The target is a NadR/Ttd14 AAA domain-containing protein from Chloroflexota, and the sequence shown may be just one domain of it.

Target sequence: MTSSDTRYEIRDTSGEGRQPRMVDRPLITDHRPPATVLPLRIAVVGPCASGKSTLVAALRAAGYEARHPAQEHSYVPDMWRRLVDPDVLIYLDLSHEAYQQRRPKDDAGPDYLAMQRERLAHARAHADLVVDTSGMTAEAVRAYVLAALA

The binder is a nanobody of 126 residues, with this starting sequence: QVQLQESGGGLVQAGGSLTLSCAVSGLTSSNFSMGWFRQAPGKEREFVAAIVWSSGTTYYTDSVKGRFTISRDNAKNTVFLQMNSLKPEDTAVYYCAAFSLRRDYYGNRLQSLDYWGQGTQVTVSS

The two are predicted to dock like this:
């Protein structure tokens, strides 16, 4: 099983060597919840071209259980919650101008992002972190989010 | 209201040093991070360094490791960026940011806080 394949240089300390061993089934011992075994579940949502896939990859490399449900295309307002049920919800935003810079051959007008934002409204209202990615590199977004999570 | 006050920018020759500082006021919690980002003309804003306030854990982008040091003064809610061995490529507007995840006492999610300073110009001449 391949371990994390991170290229992220914000922190160079690898994780602690906490490895729960496979134990015999003792009658009285393993009911204590292992606070450090389950990674935080993270959902990343946002309009198209906001950088969701890139951030999810970085979060997985850092040891989080991250997904990016396609809330921007869903008529179910809280699909993000039903599919992921995350511990942390991250909303990545961008301006129409930033969309055009990232997708220069796409001729979608401002109404395209407006429709997506309407579908994202429930998620945005419940987000633990909202990051305007307009004018930010993917590295800057990643670093901002990882520092906020720590 | 939360306010960020940057200082310390200026013009410096390559190989020189500058110290930036950023004081935050109006935050009522120690559960936040502070960081520095920079933006050169015509480029996107990029990450430089960050510090997690509670733990003191630091992060740096690769191009500044070994040259820049982020530190904090807990009593004054102030972060510093010591910049040594400056290069023309470090020329940019440097922005301070303060940010956190938020939950209320009962664990209900609140919208996150993120605050940015106005920026301070650093110009490194050859």
């Amino acid at each position: 099983m391949t371990s994390s394949d991170t290229r992220y240089e914000i922190r160079d300390t690898s994780g602690e060597g906490r490895q729960p061993r496979m134990v015999d089934r003792p009658l009285i011992t393993d009911h204590r919840p292992p606070a450090t075994v389950l990674p935080l579940r993270i959902a990343v949502v946002g309009p198209c071209a906001s950088g969701k896939s890139t951030l999810v990859a970085a979060l997985r490399a850092a040891g989080y259980e991250a997904r990016h449900p396609a809330q921007e295309h869903s008529y179910v307002p809280d699909m993000w919650r039903r599919l992921v049920d995350p511990d942390v919800l991250i909303y990545l935003d961008l301006s129409h101008e930033a969309y055009q810079q990232r997708r220069p051959k796409d001729d979608a007008g401002p109404d395209y992002l407006a429709m997506q934002r309407e579908r994202l409204a429930h998620a945005r209202a419940h987000a633990d972190l909202v990051v305007d990615t307009s004018g930010m590199t993917a590295e800057a977004v990643r670093a901002y989010v990882l520092a906020a999570l720590a | 209201q939360v306010q960020l006050q940057e200082s310390g920018g200026g013009l410096v020759q390559a190989g020189g040093s500058l110290t930036l500082s950023c004081a935050v006021s109006g935050l009522t919690s120690s559960n936040f991070s502070m960081g520095w980002f920079r933006q050169a003309p015509g480029k996107e804003r990029e990450f430089v360094a960050a510090i997690v306030w509670s733990s003191g854990t630091t992060y740096y982008t690769d191009s500044v490791k070994g040259r820049f040091t982020i530190s904090r003064d807990n009593a004054k809610n102030t972060v510093f960026l010591q910049m040594n061995s400056l290069k023309p490529e470090d020329t940019a507007v440097y922005y301070c940011a303060a940010f956190s995840l938020r939950r209320d006492y009962y664990g209900n999610r609140l919208q996150s806080l993120d605050y940015w300073g106005q920026g301070t110009q650093v110009t490194v001449s050859s």

The site centres on the target's C-terminal helix, where Ala140, Ala143, Tyr144, Ala147 and Ala148 form a largely nonpolar face, with Asp128 and Leu129 alongside. The nanobody covers it with both framework residues and its variable loops, the CDRs. Residues are numbered sequentially along each chain, not by an antibody scheme.

All structures and outcomes here are a model's predictions, plausible but untested by experiment. Each candidate makes changes to the binder and is compared with the incumbent, the best design up to that point.

## Candidate 1

Would you say Y59L/F99V/D114W pushes predicted affinity up or down? Down, and steeply. In the starting binder, Tyr59 of CDR2 rests on the target's Ala147, while Phe99 of CDR3 lies across its Tyr144, Ala147 and Ala148. The binder's Asp114 only grazes the target. The candidate has no reliable bound position. Trading aromatic rings for smaller side chains may leave the helix poorly covered, though the bulky tryptophan could also contribute.

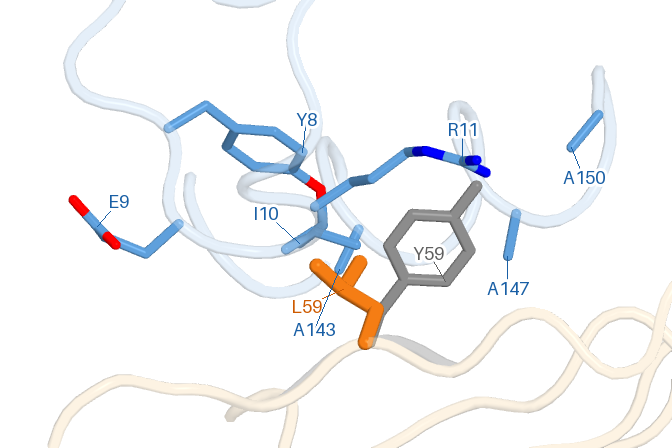
Y59L near the target's Ala143, Ala147 and Ala150, with the old side chain gray, the new one orange and target residues blue. Each close-up shows one of several predicted models, with close polar atoms joined by dashes; the discussion ignores those that don't recur across predictions.

## Candidate 2

What is the predicted effect of S33D/F99D/S100Y on binding? Negative, strongly so. The binder's Ser33, in CDR1, hydrogen-bonds to the backbone of the target's Ala147, while its Ser100 just brushes the target's Leu129. The model cannot place this candidate with confidence. Aspartates at 33 and 99 would bring charge against a nonpolar helix, a plausible cost because burying a charge strips away its water.

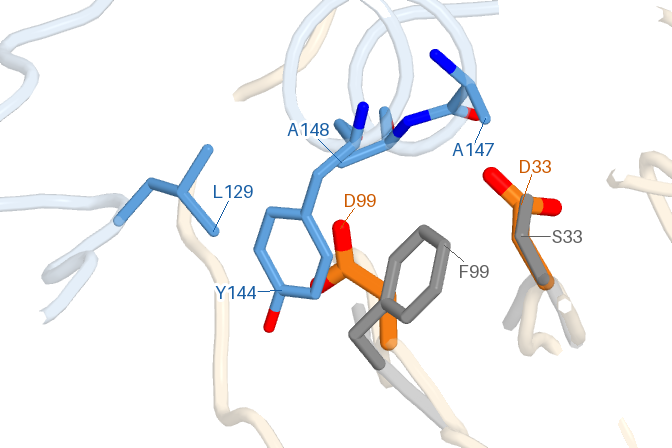
F99D and S33D beside the target's Tyr144, Ala147 and Ala148.

## Candidate 3

Is the interaction likely to be reinforced by S33N/S100R/D114N? No, it is likely to be badly undermined. The binder keeps Phe99, yet no dependable complex emerges. Asparagine can hydrogen-bond as serine does, but it is larger and may not fit against the target's Ala147. Arginine likewise needs far more room than the binder's Ser100, so the cause remains open.

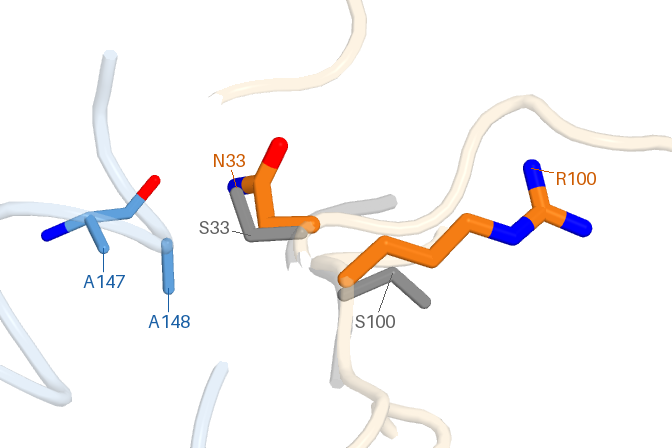
S33N and S100R near the target's Ala147 and Ala148.

## Candidate 4

How would you characterise the binding outcome of Y59K/R103L/S112R? Binding is predicted to be impaired. Leucine cannot form the salt bridge that the binder's Arg103 makes with the target's Asp128, and lysine replaces the ring resting on the target's Ala147. Arginine at 112 might in principle pair with that same aspartate, but there is no trustworthy structure to support this.

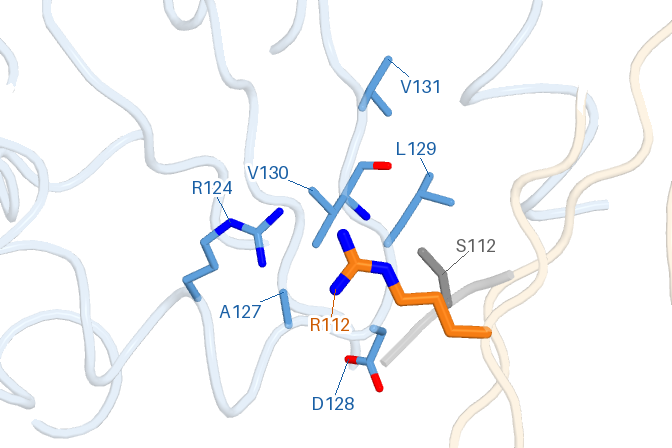
S112R near the target's Arg124, Asp128 and Leu129.

## Candidate 5

Does L101D/R102H/R109L move predicted affinity up or down? Down, by a wide margin. The binder's Leu101, in CDR3, sits against the target's Asp128, Leu129 and Ala148, while its Arg102 and Arg109 lightly touch that aspartate. The candidate finds no convincing placement. Swapping a greasy contact for a negative charge beside an acidic residue, while removing nearby positive charges, probably suits this patch poorly.

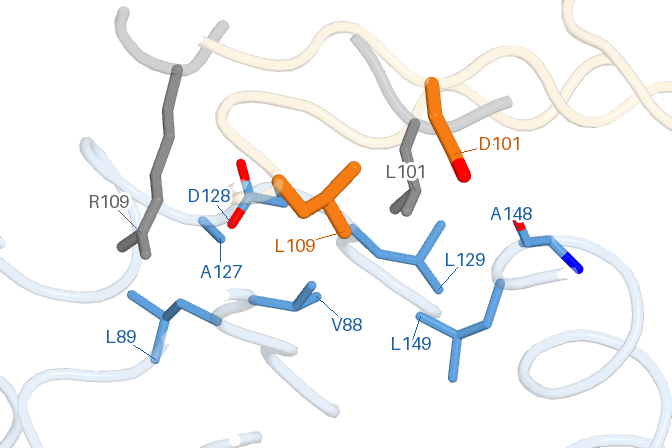
R109L and L101D near the target's Asp128, Leu129 and Ala148.

## Candidate 6

What does R109L/L110Y/L113I do to predicted binding? Harm, and a lot of it. These CDR3 residues contribute little visible contact: Arg109 skims the target's His126 and Asp128, Leu113 skims its Tyr144, and Leu110 has no lasting partner. Even so, the model gives no confident arrangement, which the contacts do not explain. The starting design is still the incumbent.

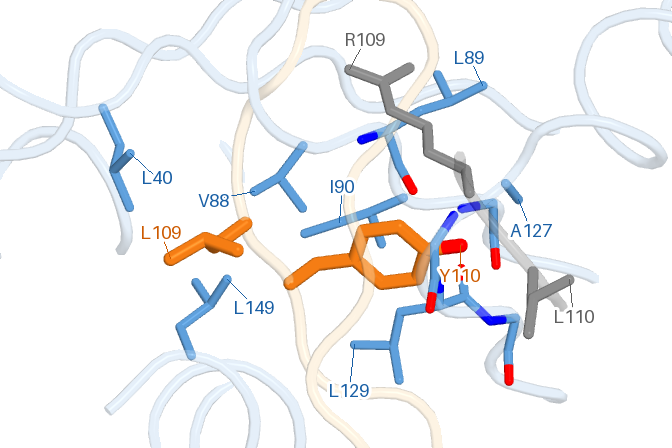
R109L and L110Y near the target's Leu40, Val88 and Asp128.

## Candidate 7

Is S54R/G107D/L110Y likely to reinforce the interaction? Yes, it is likely to be greatly reinforced. Where the binder's Leu110 made no stable contact, Tyr110 lies against the target's Leu40, Val88 and Asp128. Positions 54 and 107 stay clear of the target before and after. The binder also shifts, so that its Leu101 and Arg102 hydrogen-bond to the backbone of the target's Ala148 and Ala150 respectively, and its Glu44 meets the target's Thr137.

A ring reaching a nonpolar patch is an attractive explanation. However, L110Y also appears in candidate 6, so its companions evidently matter. All three changes are carried forward in the new incumbent.

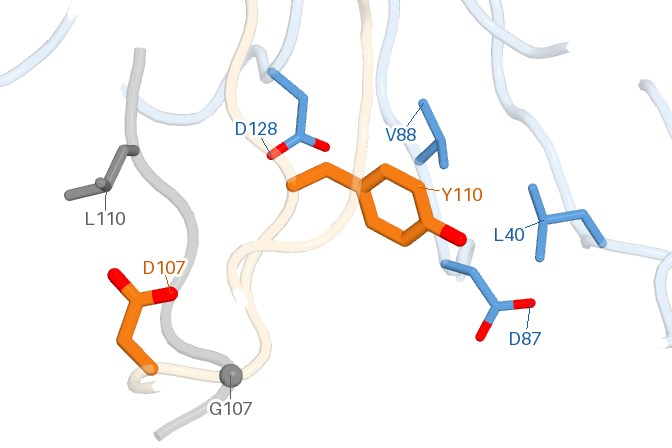
L110Y and G107D with the target's Leu40, Asp87, Val88 and Asp128.

## Candidate 8

How is binding expected to fare with Y110F/S112D/D114L? It is expected to be severely impaired. In the incumbent, Ser112 hydrogen-bonds to the backbone of the target's Asp128, and Asp114 to the target's Tyr144. Aspartate at 112 would put like charges close together, and a leucine side chain at 114 cannot hydrogen-bond. Phenylalanine keeps the ring at 110, but the candidate has no reliable docking position.

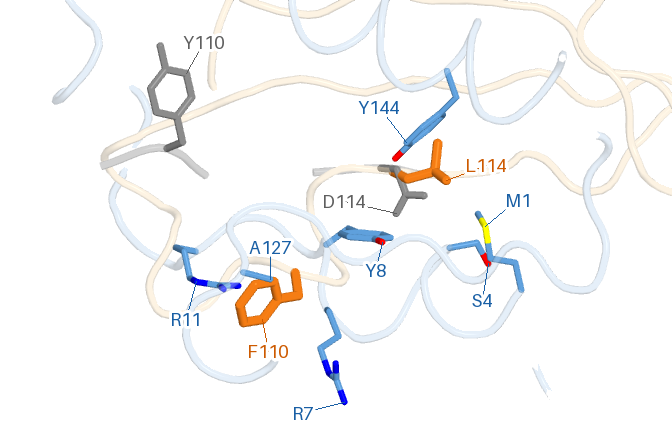
Y110F and D114L, with the target's Arg7, Ala127 and Tyr144 among the residues drawn.

## Candidate 9

Which way does S30N/Q111K/L113I push predicted affinity, up or down? Up. Position 30, in CDR1, remains away from the target, and Ile113 grazes the target's Tyr144 as leucine did. Lys111 comes just within reach of the target's Asp128, which glutamine did not. Charge attraction or the accompanying shift of the binder may help, but such light contacts hardly account for the gain. This becomes the incumbent, keeping all three changes.

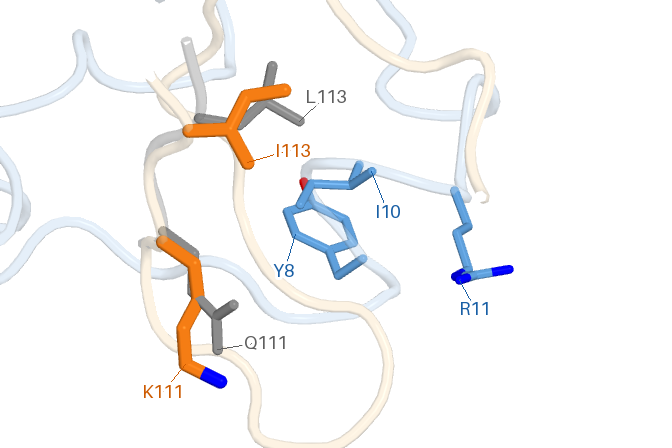
L113I and Q111K with the target's Tyr8, Ile10 and Arg11.

## Candidate 10

What verdict describes the predicted effect of R103S/Y110R/S112K on binding? Negative, and heavily so. Arg110 forms a salt bridge with the target's Asp128, bonds to the backbone of its Asp87 and still touches its Val88, but no longer covers its Leu40. Lys112 gives up the serine's hydrogen bond. Position 103, by now out of steady contact, stays that way.

As the binder shifts, its Leu101 leaves the target's Ile90, its Trp116 leaves the target's Tyr144, and its Arg102 loses the bond to the target's Ala148. A new salt bridge apparently cannot repay that loss of fit.

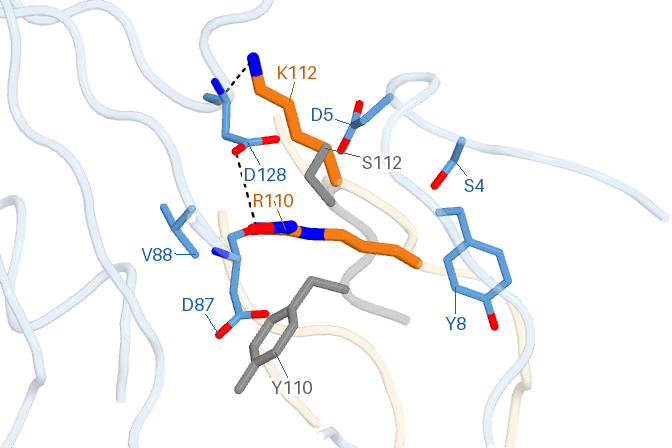
Y110R and S112K with the target's Asp87, Val88 and Asp128.

## Candidate 11

Should we expect Y59L/F99I/R102Q to reinforce the interaction? No, it is likely to be seriously undermined. The binder's Tyr59 now only brushes the target's Ala150, but its Phe99 still spans the helix, and its Arg102 bonds to the backbone of the target's Ala148 and Ala150. No credible complex is found. Branched isoleucine may be a poor substitute for a flat ring, and glutamine lacks arginine's reach and charge.

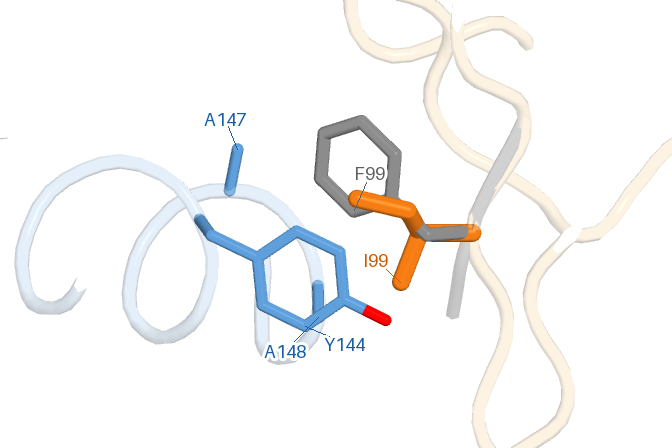
F99I beside the target's Tyr144, Ala147 and Ala148.

## Candidate 12

How would you describe predicted binding after S100A/Y110F/D114S? Essentially unchanged. Phe110 covers the target's Leu40, Val88 and Asp128 as tyrosine does, suggesting that the ring matters more than the hydroxyl. Ser114 preserves the hydrogen bond to the target's Tyr144, and Ala100, like serine, grazes the target's Ala148. The binder shifts and its Ser112 settles against the target's Leu129, but with no clear gain the incumbent stays.

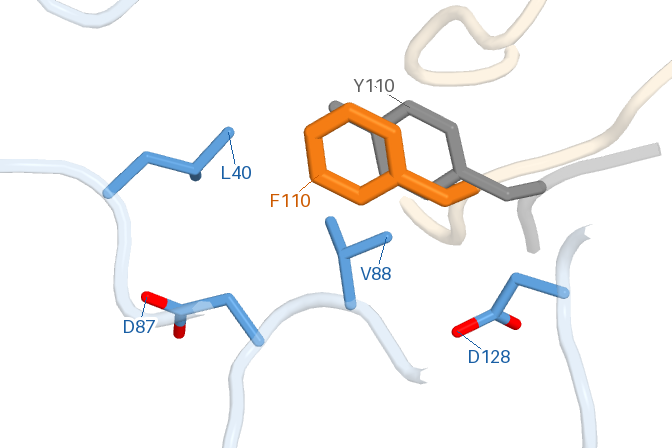
Y110F with the target's Leu40, Asp87, Val88 and Asp128.

## Candidate 13

Would N108R/S112A/D114E send predicted affinity up or down? Sharply down. Ala112 has no hydroxyl and loses the bond to the backbone of the target's Asp128. Glu114 keeps the charge but only skims the target's Tyr144, suggesting that length matters here. Position 108 has no steady contact either way. The binder moves, drawing its Leu101 off the target's Ile90 and its Trp116 off the target's Tyr144.

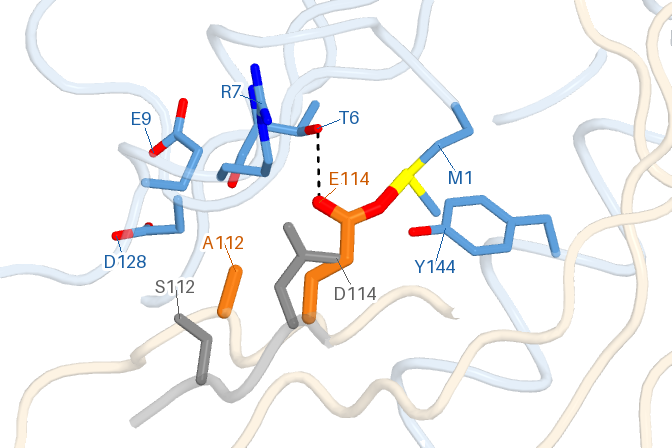
D114E and S112A with the target's Arg7, Asp128 and Tyr144.

## Candidate 14

What effect is R103Y/N108A/D114L predicted to have on binding? Negative. Leu114 cannot keep the hydrogen bond to the target's Tyr144, Tyr103 only brushes the target's His31, and Ala108 makes no lasting contact. The framework slides too. Its Phe47 gains the target's Tyr144, but its Phe37 leaves the target's Ala140, and its Glu44 moves from the target's Met136 and Thr137 toward Ser134 and the like-charged Asp132. Both the lost bond and this repulsion may contribute.

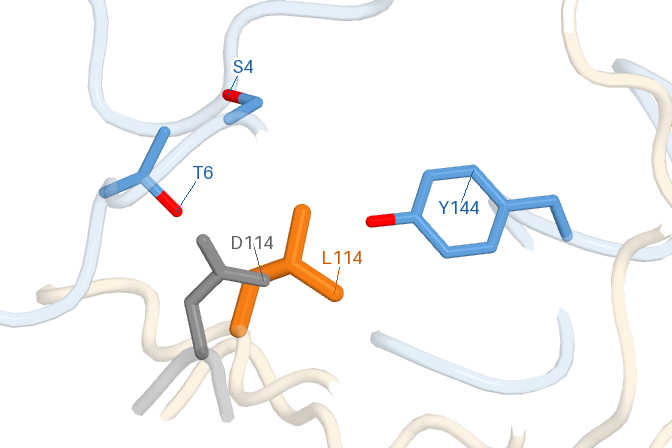
D114L with the target's Ser4, Thr6 and Tyr144.

## Candidate 15

Is the interaction likely to be strengthened by F99L/Y110F/D114Y? No, it is likely to be much weakened, and the model offers no dependable placement. Since candidate 12 tolerates Y110F, suspicion falls on the other changes. Leucine removes the binder's ring from the target's helix, and tyrosine brings bulk where a short side chain bonded to the target's Tyr144.

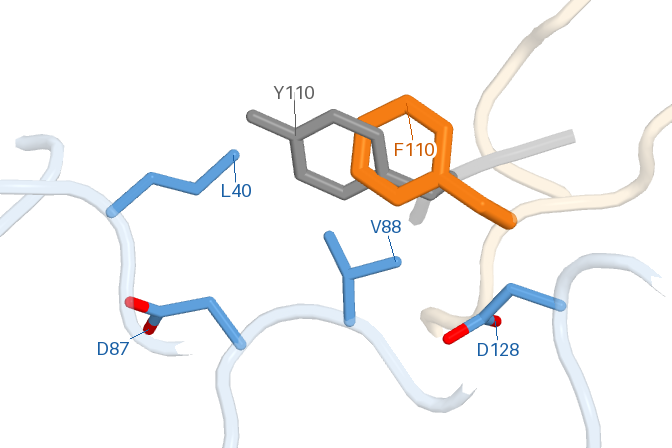
Y110F near the target's Leu40, Val88 and Asp128.

## Candidate 16

What binding outcome would you predict for L101W/N108Y/Y110W? Greatly impaired binding. The incumbent's Leu101 nestles among the target's Val88, Ile90, Asp128, Leu129, Ala148 and Leu149, and its Tyr110 also leans on the target's Val88 and Asp128. Its Asn108 has no steady partner. Tryptophans at both 101 and 110 may overfill this space, though without a reliable structure that remains an inference.

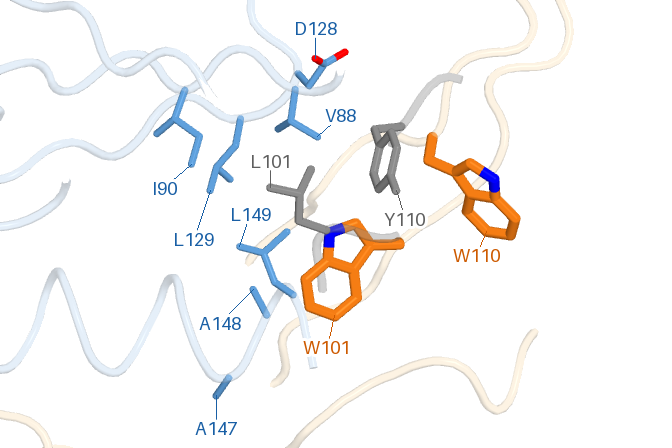
L101W and Y110W near the target's Val88, Ile90, Leu129 and Leu149.

## What the target favors

The best design is candidate 9, which carries S30N/S54R/G107D/L110Y/Q111K/L113I. It has a confidently modelled interface and is predicted to bind far better than the start.

Its sequence is: QVQLQESGGGLVQAGGSLTLSCAVSGLTSNNFSMGWFRQAPGKEREFVAAIVWRSGTTYYTDSVKGRFTISRDNAKNTVFLQMNSLKPEDTAVYYCAAFSLRRDYYDNRYKSIDYWGQGTQVTVSS

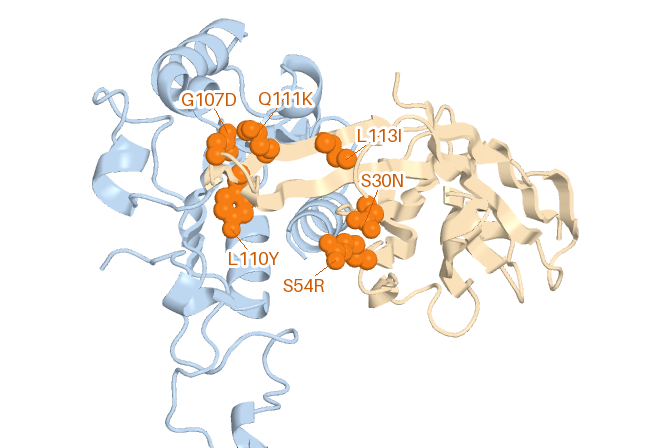
The whole final complex, with the target pale blue, the binder pale orange and the side chains that differ from the start as orange spheres.

The predictions favor a nonpolar core in CDR3: phenylalanine at 99 across the target's Tyr144, Ala147 and Ala148, leucine at 101 in the pocket by its Ile90 and Leu129, and tyrosine or phenylalanine at 110 over its Leu40 and Val88. Around that core, they favor the binder's Ser33, Arg102 and Ser112 bonding to the target's backbone, and aspartate or serine at 114 bonding to the target's Tyr144.

The framework supplies the rest and is never varied. Its Phe37, Phe47 and Trp116 cover the helix, its Glu44 and Arg45 hold the target's loop from Gly135 to Thr137, and its Thr61 bonds to the target's Glu139.

Because changes always come in groups, no single position's role is settled. Still, the predictions argue against removing the ring at 99, placing charge or extra bulk in the core, replacing the serines at 33 and 112, or lengthening the side chain at 114. Near the target's Asp128, they favor keeping a close fit over adding a salt bridge at its expense.